Researcher: A loop arginine beside a pair of aspartates marks this site on citrate lyase holo-[acyl-carrier protein] synthase from Endozoicomonas. The binder is a nanobody, numbered sequentially along its chain.

The target is: MSRVTLQDMLQARDWRREQQQRMLKQHGGSLISFTINMPGDVKDCYASRVAFEQGLKAVQTLLGKKDWQCLDTLTERKATGPLALMALAQPDTTVVKQAMIELENEHPLGRLFDLDVLDRDGRILSRKEFGAPVRKCLLCHLDAVICARSQQHDIQQLRTHIHELVMSQQTTVDE

The starting nanobody is: DVQLVESGGGLVQPGGSLRLSCAASESNFADYDMAWYRQGPGEQRELVAVIKKRGNTAYADSVKGRFTISRDNAKNMVYLLMSNLRPEDTAVYYCNRIQGGPWGQGTQVTVSS

A model of the two together, with the target as the first chain:
Amino acid sequence: MSRVTLQDMLQARDWRREQQQRMLKQHGGSLISFTINMPGDVKDCYASRVAFEQGLKAVQTLLGKKDWQCLDTLTERKATGPLALMALAQPDTTVVKQAMIELENEHPLGRLFDLDVLDRDGRILSRKEFGAPVRKCLLCHLDAVICARSQQHDIQQLRTHIHELVMSQQTTVDE
Amino acid sequence: DVQLVESGGGLVQPGGSLRLSCAASESNFADYDMAWYRQGPGEQRELVAVIKKRGNTAYADSVKGRFTISRDNAKNMVYLLMSNLRPEDTAVYYCNRIQGGPWGQGTQVTVSS
Repeated sequence: MSRVTLQDMLQARDWRREQQQRMLKQHGGSLISFTINMPGDVKDCYASRVAFEQGLKAVQTLLGKKDWQCLDTLTERKATGPLALMALAQPDTTVVKQAMIELENEHPLGRLFDLDVLDRDGRILSRKEFGAPVRKCLLCHLDAVICARSQQHDIQQLRTHIHELVMSQQTTVDE
Repeated sequence: DVQLVESGGGLVQPGGSLRLSCAASESNFADYDMAWYRQGPGEQRELVAVIKKRGNTAYADSVKGRFTISRDNAKNMVYLLMSNLRPEDTAVYYCNRIQGGPWGQGTQVTVSS
């Protein structure tokens, strides 16, 4: 498994910003930016790949049910982790963001999903302004930021839990 | 536009500690990954520490174990606790979103006997 450096993450973030700006300029509607919240410096692993494919499928299913046309899709599967950018014909970023928050809350792997919605100016829409609850820790009841700051769980504990959660979802889909 | 105000720098002896603060003005602060950067004399700005919106952190090897980045989303604040400071940590320190944006004035940290 490849470990990513801080410099690798910076380069991936710069590239992502460039693609976001390009797609917003081309299409002018709402943009969904999807990544996987994977703790530690190994971002590309079996668990993150499975979570990404399930999340991407869930988003695509949702877009179909809402009849929101996807004008352009870009996916990348690099050592820095998987990424999807989806440009929508739906110009109302508010309804798109509400749907993404609901998907994060309802999907079994939803706590692993990082579903940002960008407006036409490239601004990330705020969860707080939508009344969404603060992001929670995967393992306990604490807010994610508070739990991380207090070091309640080590990286290996988090990664083990994520692996078990992902494996449990694979068996429910089989055979 | 976004305003970022860094503070907490100063002159400190080797082995000393400082706590830097970054105040952000934007209402969607909690939805961005944040970072501290530094720029030494005649050097390019380098990434020092990252804190993701969910609180996960990452550090440059040169500061790992000595620096701690944290955030308070309710107050729109990012912090950098620097301990066991060395002369090579002397730099102007800046906070910003990882993907970039307008830079603040920074805060000078000088480690000298």

Modeller: All structures and outcomes here are computed, not measured, with each effect coming from a comparison of predicted interfaces. Each variant is built on and compared with the incumbent, the best design so far.

Researcher: The binder's Asp31, in CDR1, forms a salt bridge with target Arg135 and contacts Ser126 and Arg127, while its Asn56, in CDR2, hydrogen-bonds to target Asn37. What's the likely effect of Asp31Phe with Asn56Gln?

Modeller: Likely a large loss in binding, with no reliable pose. Replacing an acid with an aromatic ring beside arginine is a plausible cause, though the two mutations aren't separated.

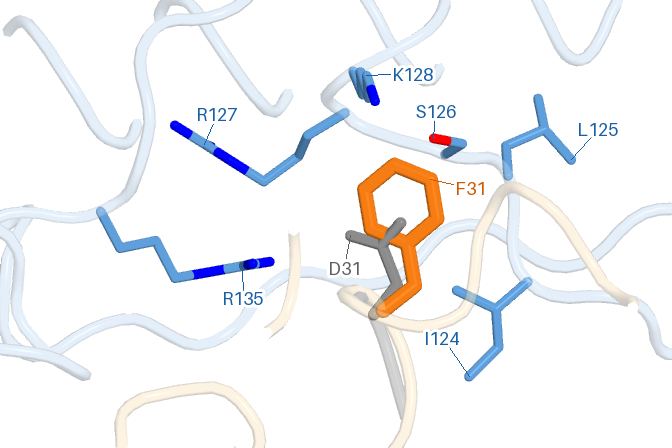
Asp31Phe, overlaid on the earlier pose, with the old side chain gray, the new one orange and target residues, including Ser126 and Arg135, blue. The close-ups each come from a single predicted structure, whose polar contacts are dashed; the text counts only contacts that most of the models share.

Researcher: The binder's Tyr32, in CDR1, rests against target Ile124 and hydrogen-bonds to its backbone. Binder Tyr59, in CDR2, grazes target Leu6. What happens with Tyr32Pro and Tyr59Thr?

Modeller: Predicted binding gets much weaker, and the binder's placement becomes uncertain. Proline removes the ring and may distort CDR1, but the threonine could contribute too.

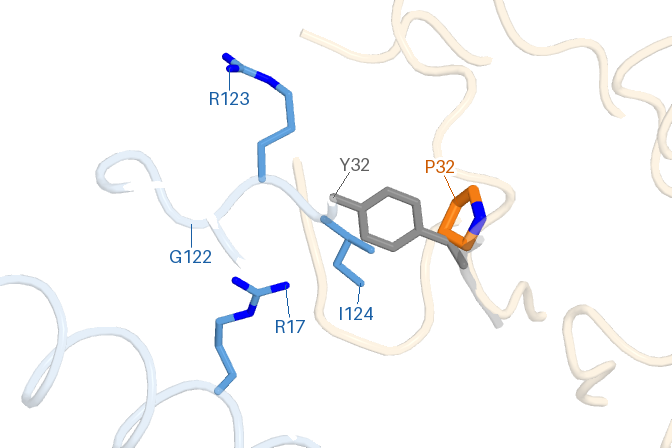
Tyr32Pro, overlaid on the earlier pose, near target Arg123 and Ile124.

Researcher: Binder Ile98, in CDR3, lies against target Arg13. How does Ile98Arg alter the interaction, together with Asp31Glu at the bridge to target Arg135?

Modeller: The modelled interaction is greatly diminished, leaving no trustworthy pose. Arginine facing arginine may repel, or the longer acid may fit poorly.

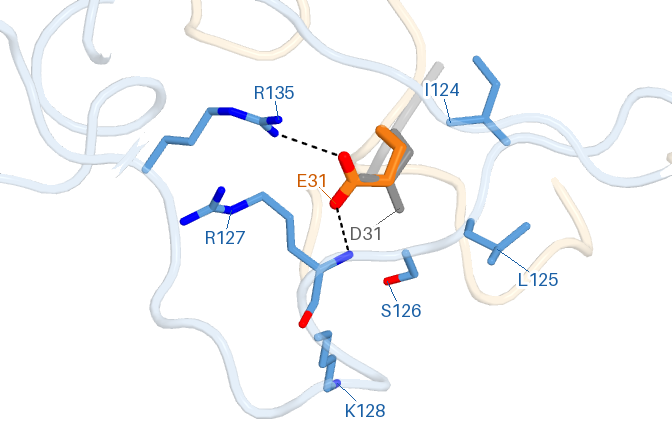
Asp31Glu beside target Ser126, Arg127 and Arg135.

Researcher: Binder Lys53, in CDR2, bridges to target Asp114 and Asp116, and binder Gln99, in CDR3, brushes target Arg17 and Ile124. Could Lys53Ala with Gln99Lys boost binding?

Modeller: No, it likely reduces binding sharply, and no convincing pose emerges. The pair removes positive charge near acids and adds it near an arginine, either of which could hurt.

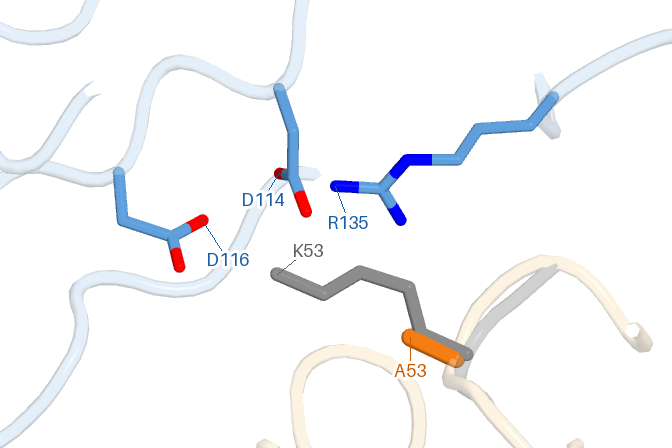
Lys53Ala, overlaid on the earlier pose, with target Asp114, Asp116 and Arg135.

Researcher: Binder Ala30, in CDR1, only skims target Arg135. Does Ala30Asp improve binding when combined with Gln99Asp, near target Arg17?

Modeller: Yes, predicted binding goes up, and this becomes the incumbent. Binder Asp30 forms a salt bridge with target Lys128, and binder Asp99 makes a backbone hydrogen bond to target Arg17. Acids probably suit this basic surface, though neither can take sole credit.

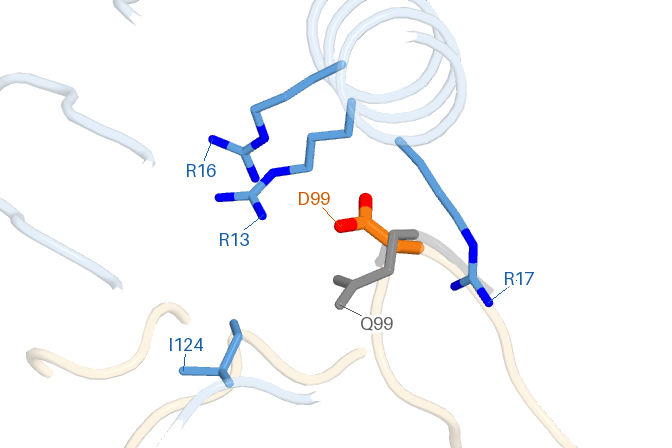
Gln99Asp among target Arg13, Arg16, Arg17 and Ile124.

Researcher: What's the likely effect of Tyr32His, at the contact with target Ile124, plus Asp99Leu, at that bond to target Arg17?

Modeller: Likely a large loss in binding. There is no dependable pose to inspect, so the smaller ring and the missing charge are both suspects.

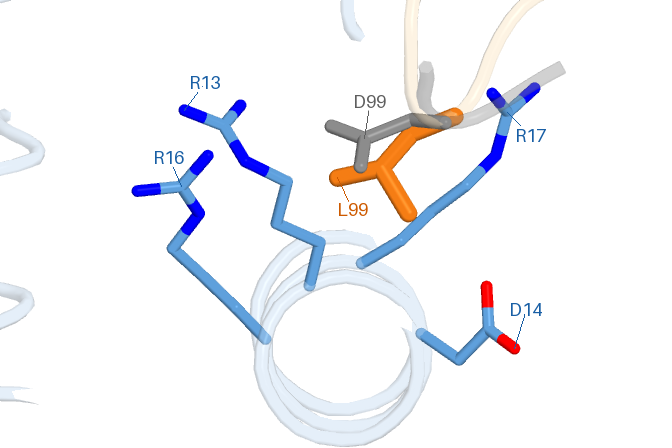
Asp99Leu, overlaid on the earlier pose, near target Arg13, Arg16 and Arg17.

Researcher: What happens if we go with Asp99Leu alone, changing only the partner of target Arg17?

Modeller: Binding is predicted to weaken. The leucine leans on target Arg13 and Arg16, but the hydrogen bond is gone, and an acid probably complements those arginines better. The milder loss suggests that Tyr32His does additional harm in the paired variant.

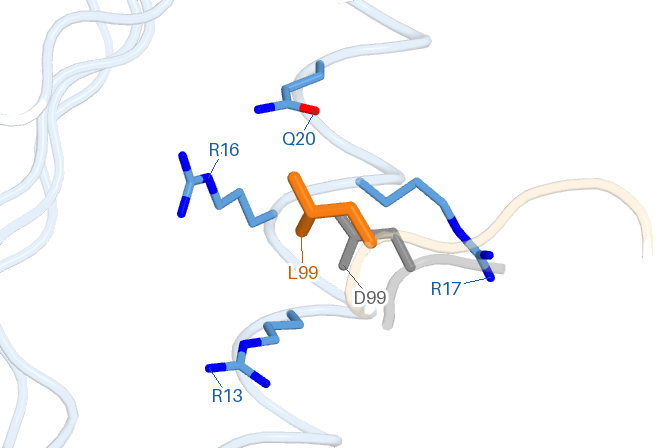
Asp99Leu with target Arg13, Arg16, Arg17 and Gln20.

Researcher: Binder Glu26, in CDR1, hardly reaches target Arg123, and binder Lys53 now pairs with target Asp116 while lying against Arg135. How do Glu26Asp and Lys53Pro alter the interaction?

Modeller: It is greatly diminished in the prediction, with no credible pose. Both variants lacking this lysine fare badly, which suggests its charge matters, although each carries a second mutation.

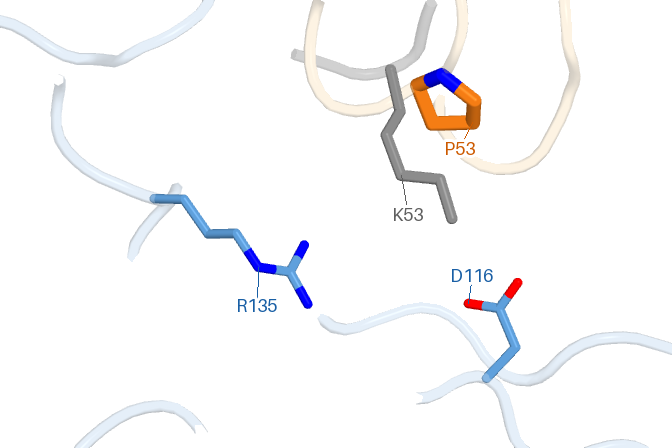
Lys53Pro beside target Asp116 and Arg135.

Researcher: Binder Asn28, in CDR1, hydrogen-bonds to the backbone of target Ile124. Binder Arg54, in CDR2, bridges to target Asp114 and bonds to the backbones of Phe113 and Val145. Could Asn28Glu with Arg54Lys strengthen binding?

Modeller: No, binding likely falls steeply, and the pose is unresolved. Lysine keeps the charge but lacks arginine's branched array of hydrogen-bond donors. That may matter, as may losing the asparagine's amide.

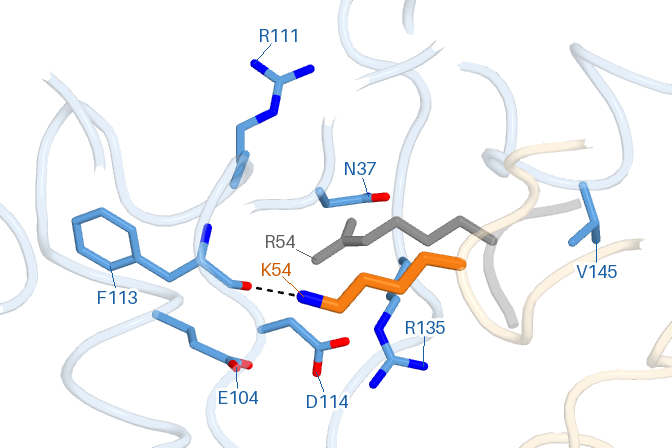
Arg54Lys amid target Asn37, Phe113, Asp114 and Val145.

Researcher: Binder Asp33, in CDR1, forms a salt bridge with target Arg13, and binder Tyr59 still grazes target Leu6. Do Asp33Pro and Tyr59Leu make it bind better?

Modeller: No, it is expected to bind worse. The nanobody adopts a different pose, with the proline against target Gln156 and Thr160 and the leucine just reaching target Met167. Losing the acid or stiffening the loop may disfavor the original placement.

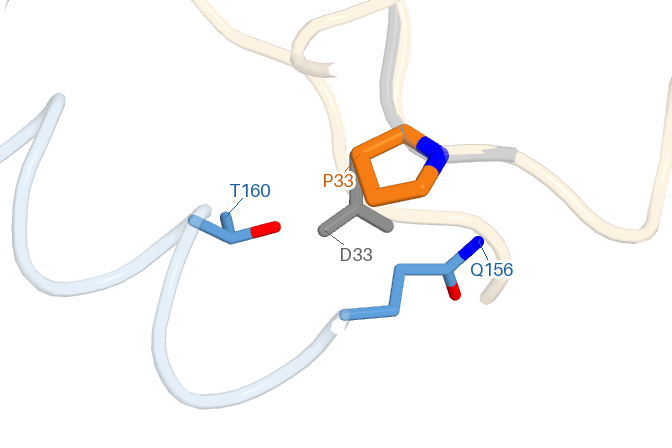
Asp33Pro near target Gln156 and Thr160, with the old binder overlaid on the new pose.

Researcher: What's the likely effect of Asn28Ser and Asp99Gly, where the present residues hydrogen-bond to target Ile124 and Arg17, respectively?

Modeller: Likely a large drop in binding, without a settled pose. Serine may be too short for its partner, while glycine removes an acid and may loosen CDR3.

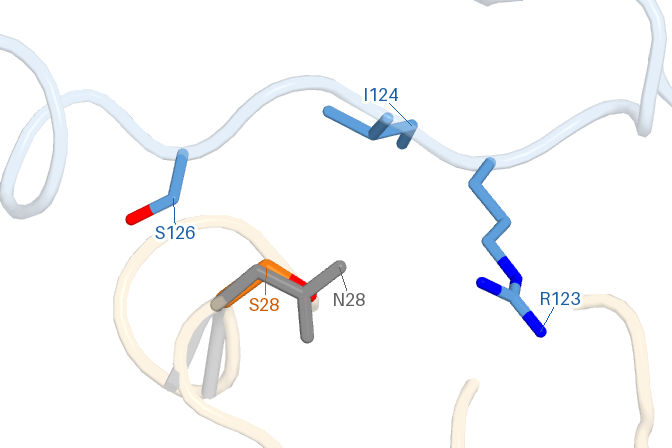
Asn28Ser with target Arg123, Ile124 and Ser126.

Researcher: Binder Asp30 pairs with target Lys128, and binder Ile98 rests on target Arg13. What happens with Asp30Glu and Ile98Leu?

Modeller: Predicted binding is roughly unchanged, so the incumbent stays. The glutamate touches target Lys128 without a salt bridge, while the leucine adds a backbone hydrogen bond to target Arg13. A loss and a gain may cancel.

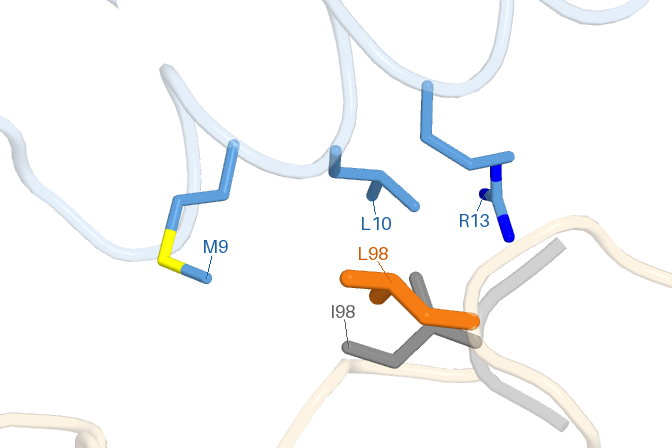
Ile98Leu near target Met9, Leu10 and Arg13.

Researcher: How does Ile98Leu by itself, at that contact with target Arg13, alter the interaction?

Modeller: The computed interaction is enhanced, giving a new incumbent. The backbone bond to target Arg13 appears again, and binder Val50 now meets target Met9. Leucine's different branching may seat CDR3 better against this helix. The comparison also implies that Asp30Glu carries a cost.

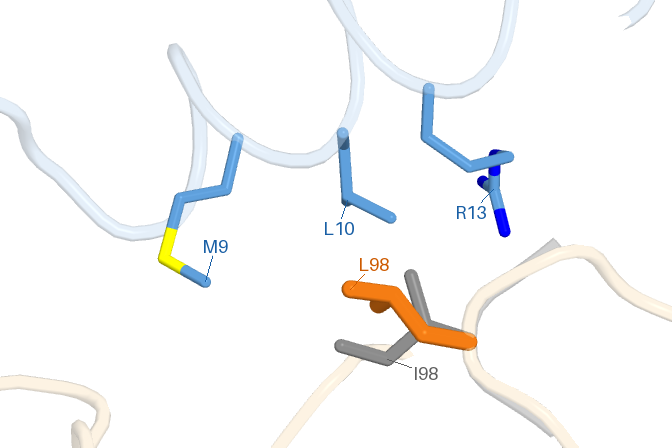
Ile98Leu alongside target Met9, Leu10 and Arg13.

Researcher: In CDR2, binder Asn56 now only brushes target Asn37, Pro39 and Ala148, and binder Ala58 skims target Leu6 and Met9. Could Asn56Ile with Ala58Asn boost binding?

Modeller: Yes, it likely does, and both join the incumbent. The isoleucine lies along target Asn37, Met38 and Pro39. The new asparagine touches target Met9 and hydrogen-bonds to Asp41, Lys43 and the Gly40 backbone. Engaging this loop apparently outweighs the hydrogen bonds CDR1 loses to target Ile124 and Glu129, though each mutation's share is unknown.

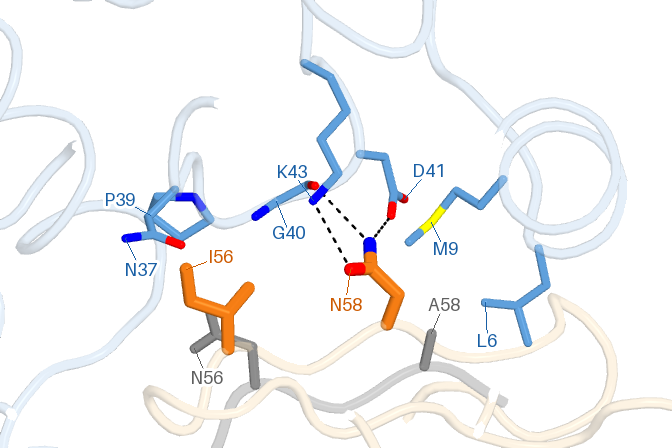
Ala58Asn and Asn56Ile with target Met9, Asn37, Pro39, Gly40, Asp41 and Lys43.

Researcher: Binder Asn58 holds that network, while binder Leu98 now only grazes target Leu10 and Arg13. Do Asn58Gly and Leu98Ile improve binding?

Modeller: No, it is predicted to bind far worse. The glycine merely brushes target Leu6, the restored isoleucine meets target Arg13, and binder Ile56 loses target Met38. The missing hydrogen bonds are a likely cause, but the pair also undoes an earlier gain.

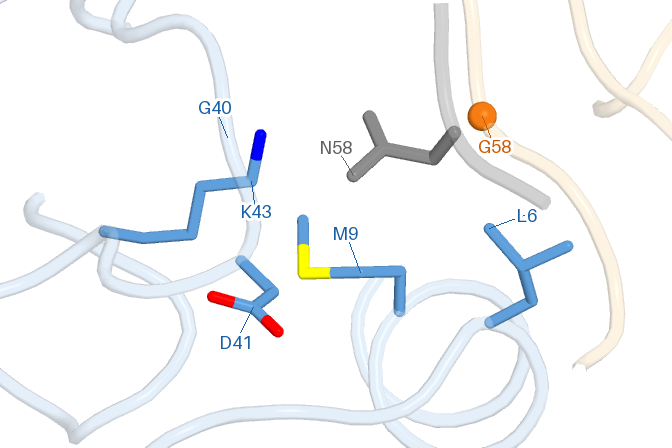
Asn58Gly near target Leu6, Met9, Gly40, Asp41 and Lys43.

Researcher: Binder Asp30 bridges to target Lys128 and makes a backbone hydrogen bond to Arg135. Binder Asp33 now has no persistent contact. What's the likely effect of Asp30Ala with Asp33Lys?

Modeller: Likely a large loss in binding. The alanine scarcely reaches target Arg135, and the lysine sits close to target Arg16. Lost attraction and added repulsion probably combine.

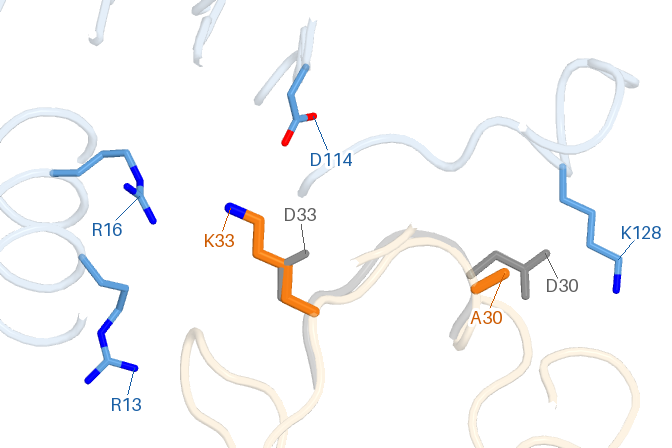
Asp30Ala and Asp33Lys with target Arg13, Arg16, Asp114 and Lys128.

Researcher: What happens with Asp33Arg alone, replacing that same unpaired acid?

Modeller: Modelled binding gets weaker. The arginine lies near target Arg16, and binder Lys52 approaches target Lys43, both pairings of like charges. Proline, lysine and arginine here all occur in losing variants, so the aspartate may help electrostatically even without a steady partner.

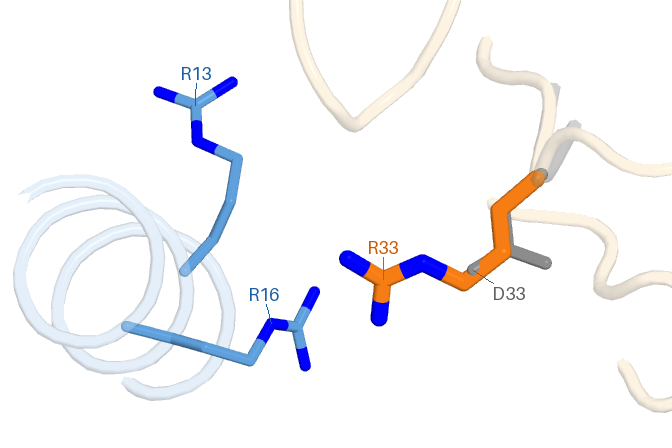
Asp33Arg beside target Arg13 and Arg16.

Researcher: Which design is best overall?

Modeller: The one carrying Ala30Asp, Asn56Ile, Ala58Asn, Ile98Leu and Gln99Asp. It is predicted to bind far better than the start, with moderate confidence in its interface.

Its sequence is: DVQLVESGGGLVQPGGSLRLSCAASESNFDDYDMAWYRQGPGEQRELVAVIKKRGITNYADSVKGRFTISRDNAKNMVYLLMSNLRPEDTAVYYCNRLDGGPWGQGTQVTVSS

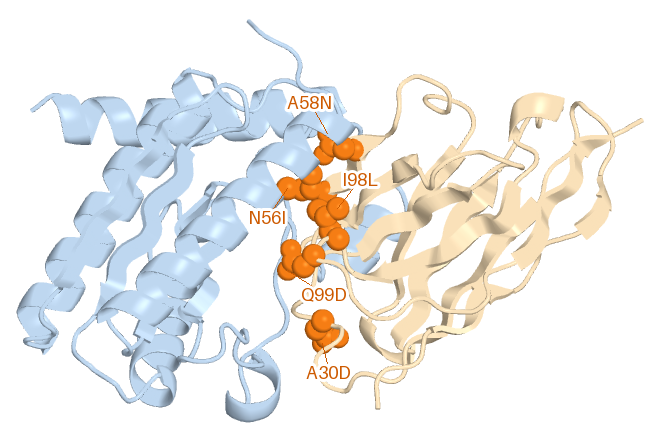
The whole final complex, with the target pale blue, the binder pale orange and side chains that differ from the start as orange spheres.

Researcher: What does this target want from a binder?

Modeller: The predictions favor short acids at binder positions 30 and 31, facing target Lys128 and Arg135. They favor keeping binder Lys53 for target Asp114 and Asp116, and binder Arg54 against target Asn37, Arg111 and Ala144. Along the target loop from Asn37 to Lys43, they favor a hydrophobic isoleucine at binder position 56 with a hydrogen-bonding asparagine at 58. The evidence at 31, 53, 54, 56 and 58 comes only from paired mutations.

In the binder, leucine is preferred at 98, aspartate at 33 and 99, and probably tyrosine at 32, although the final contacts don't explain those preferences. The framework adds contacts that no variant tests, including binder Leu47 with target Leu6 and binder Asp72 with target Arg149.

The predictions disfavor positive charge near target Arg13, Arg16 and Arg17, and every variant that puts proline or glycine into a binding loop fares worse. Even conservative swaps deserve care, since the shape of a side chain appears to matter here alongside its charge.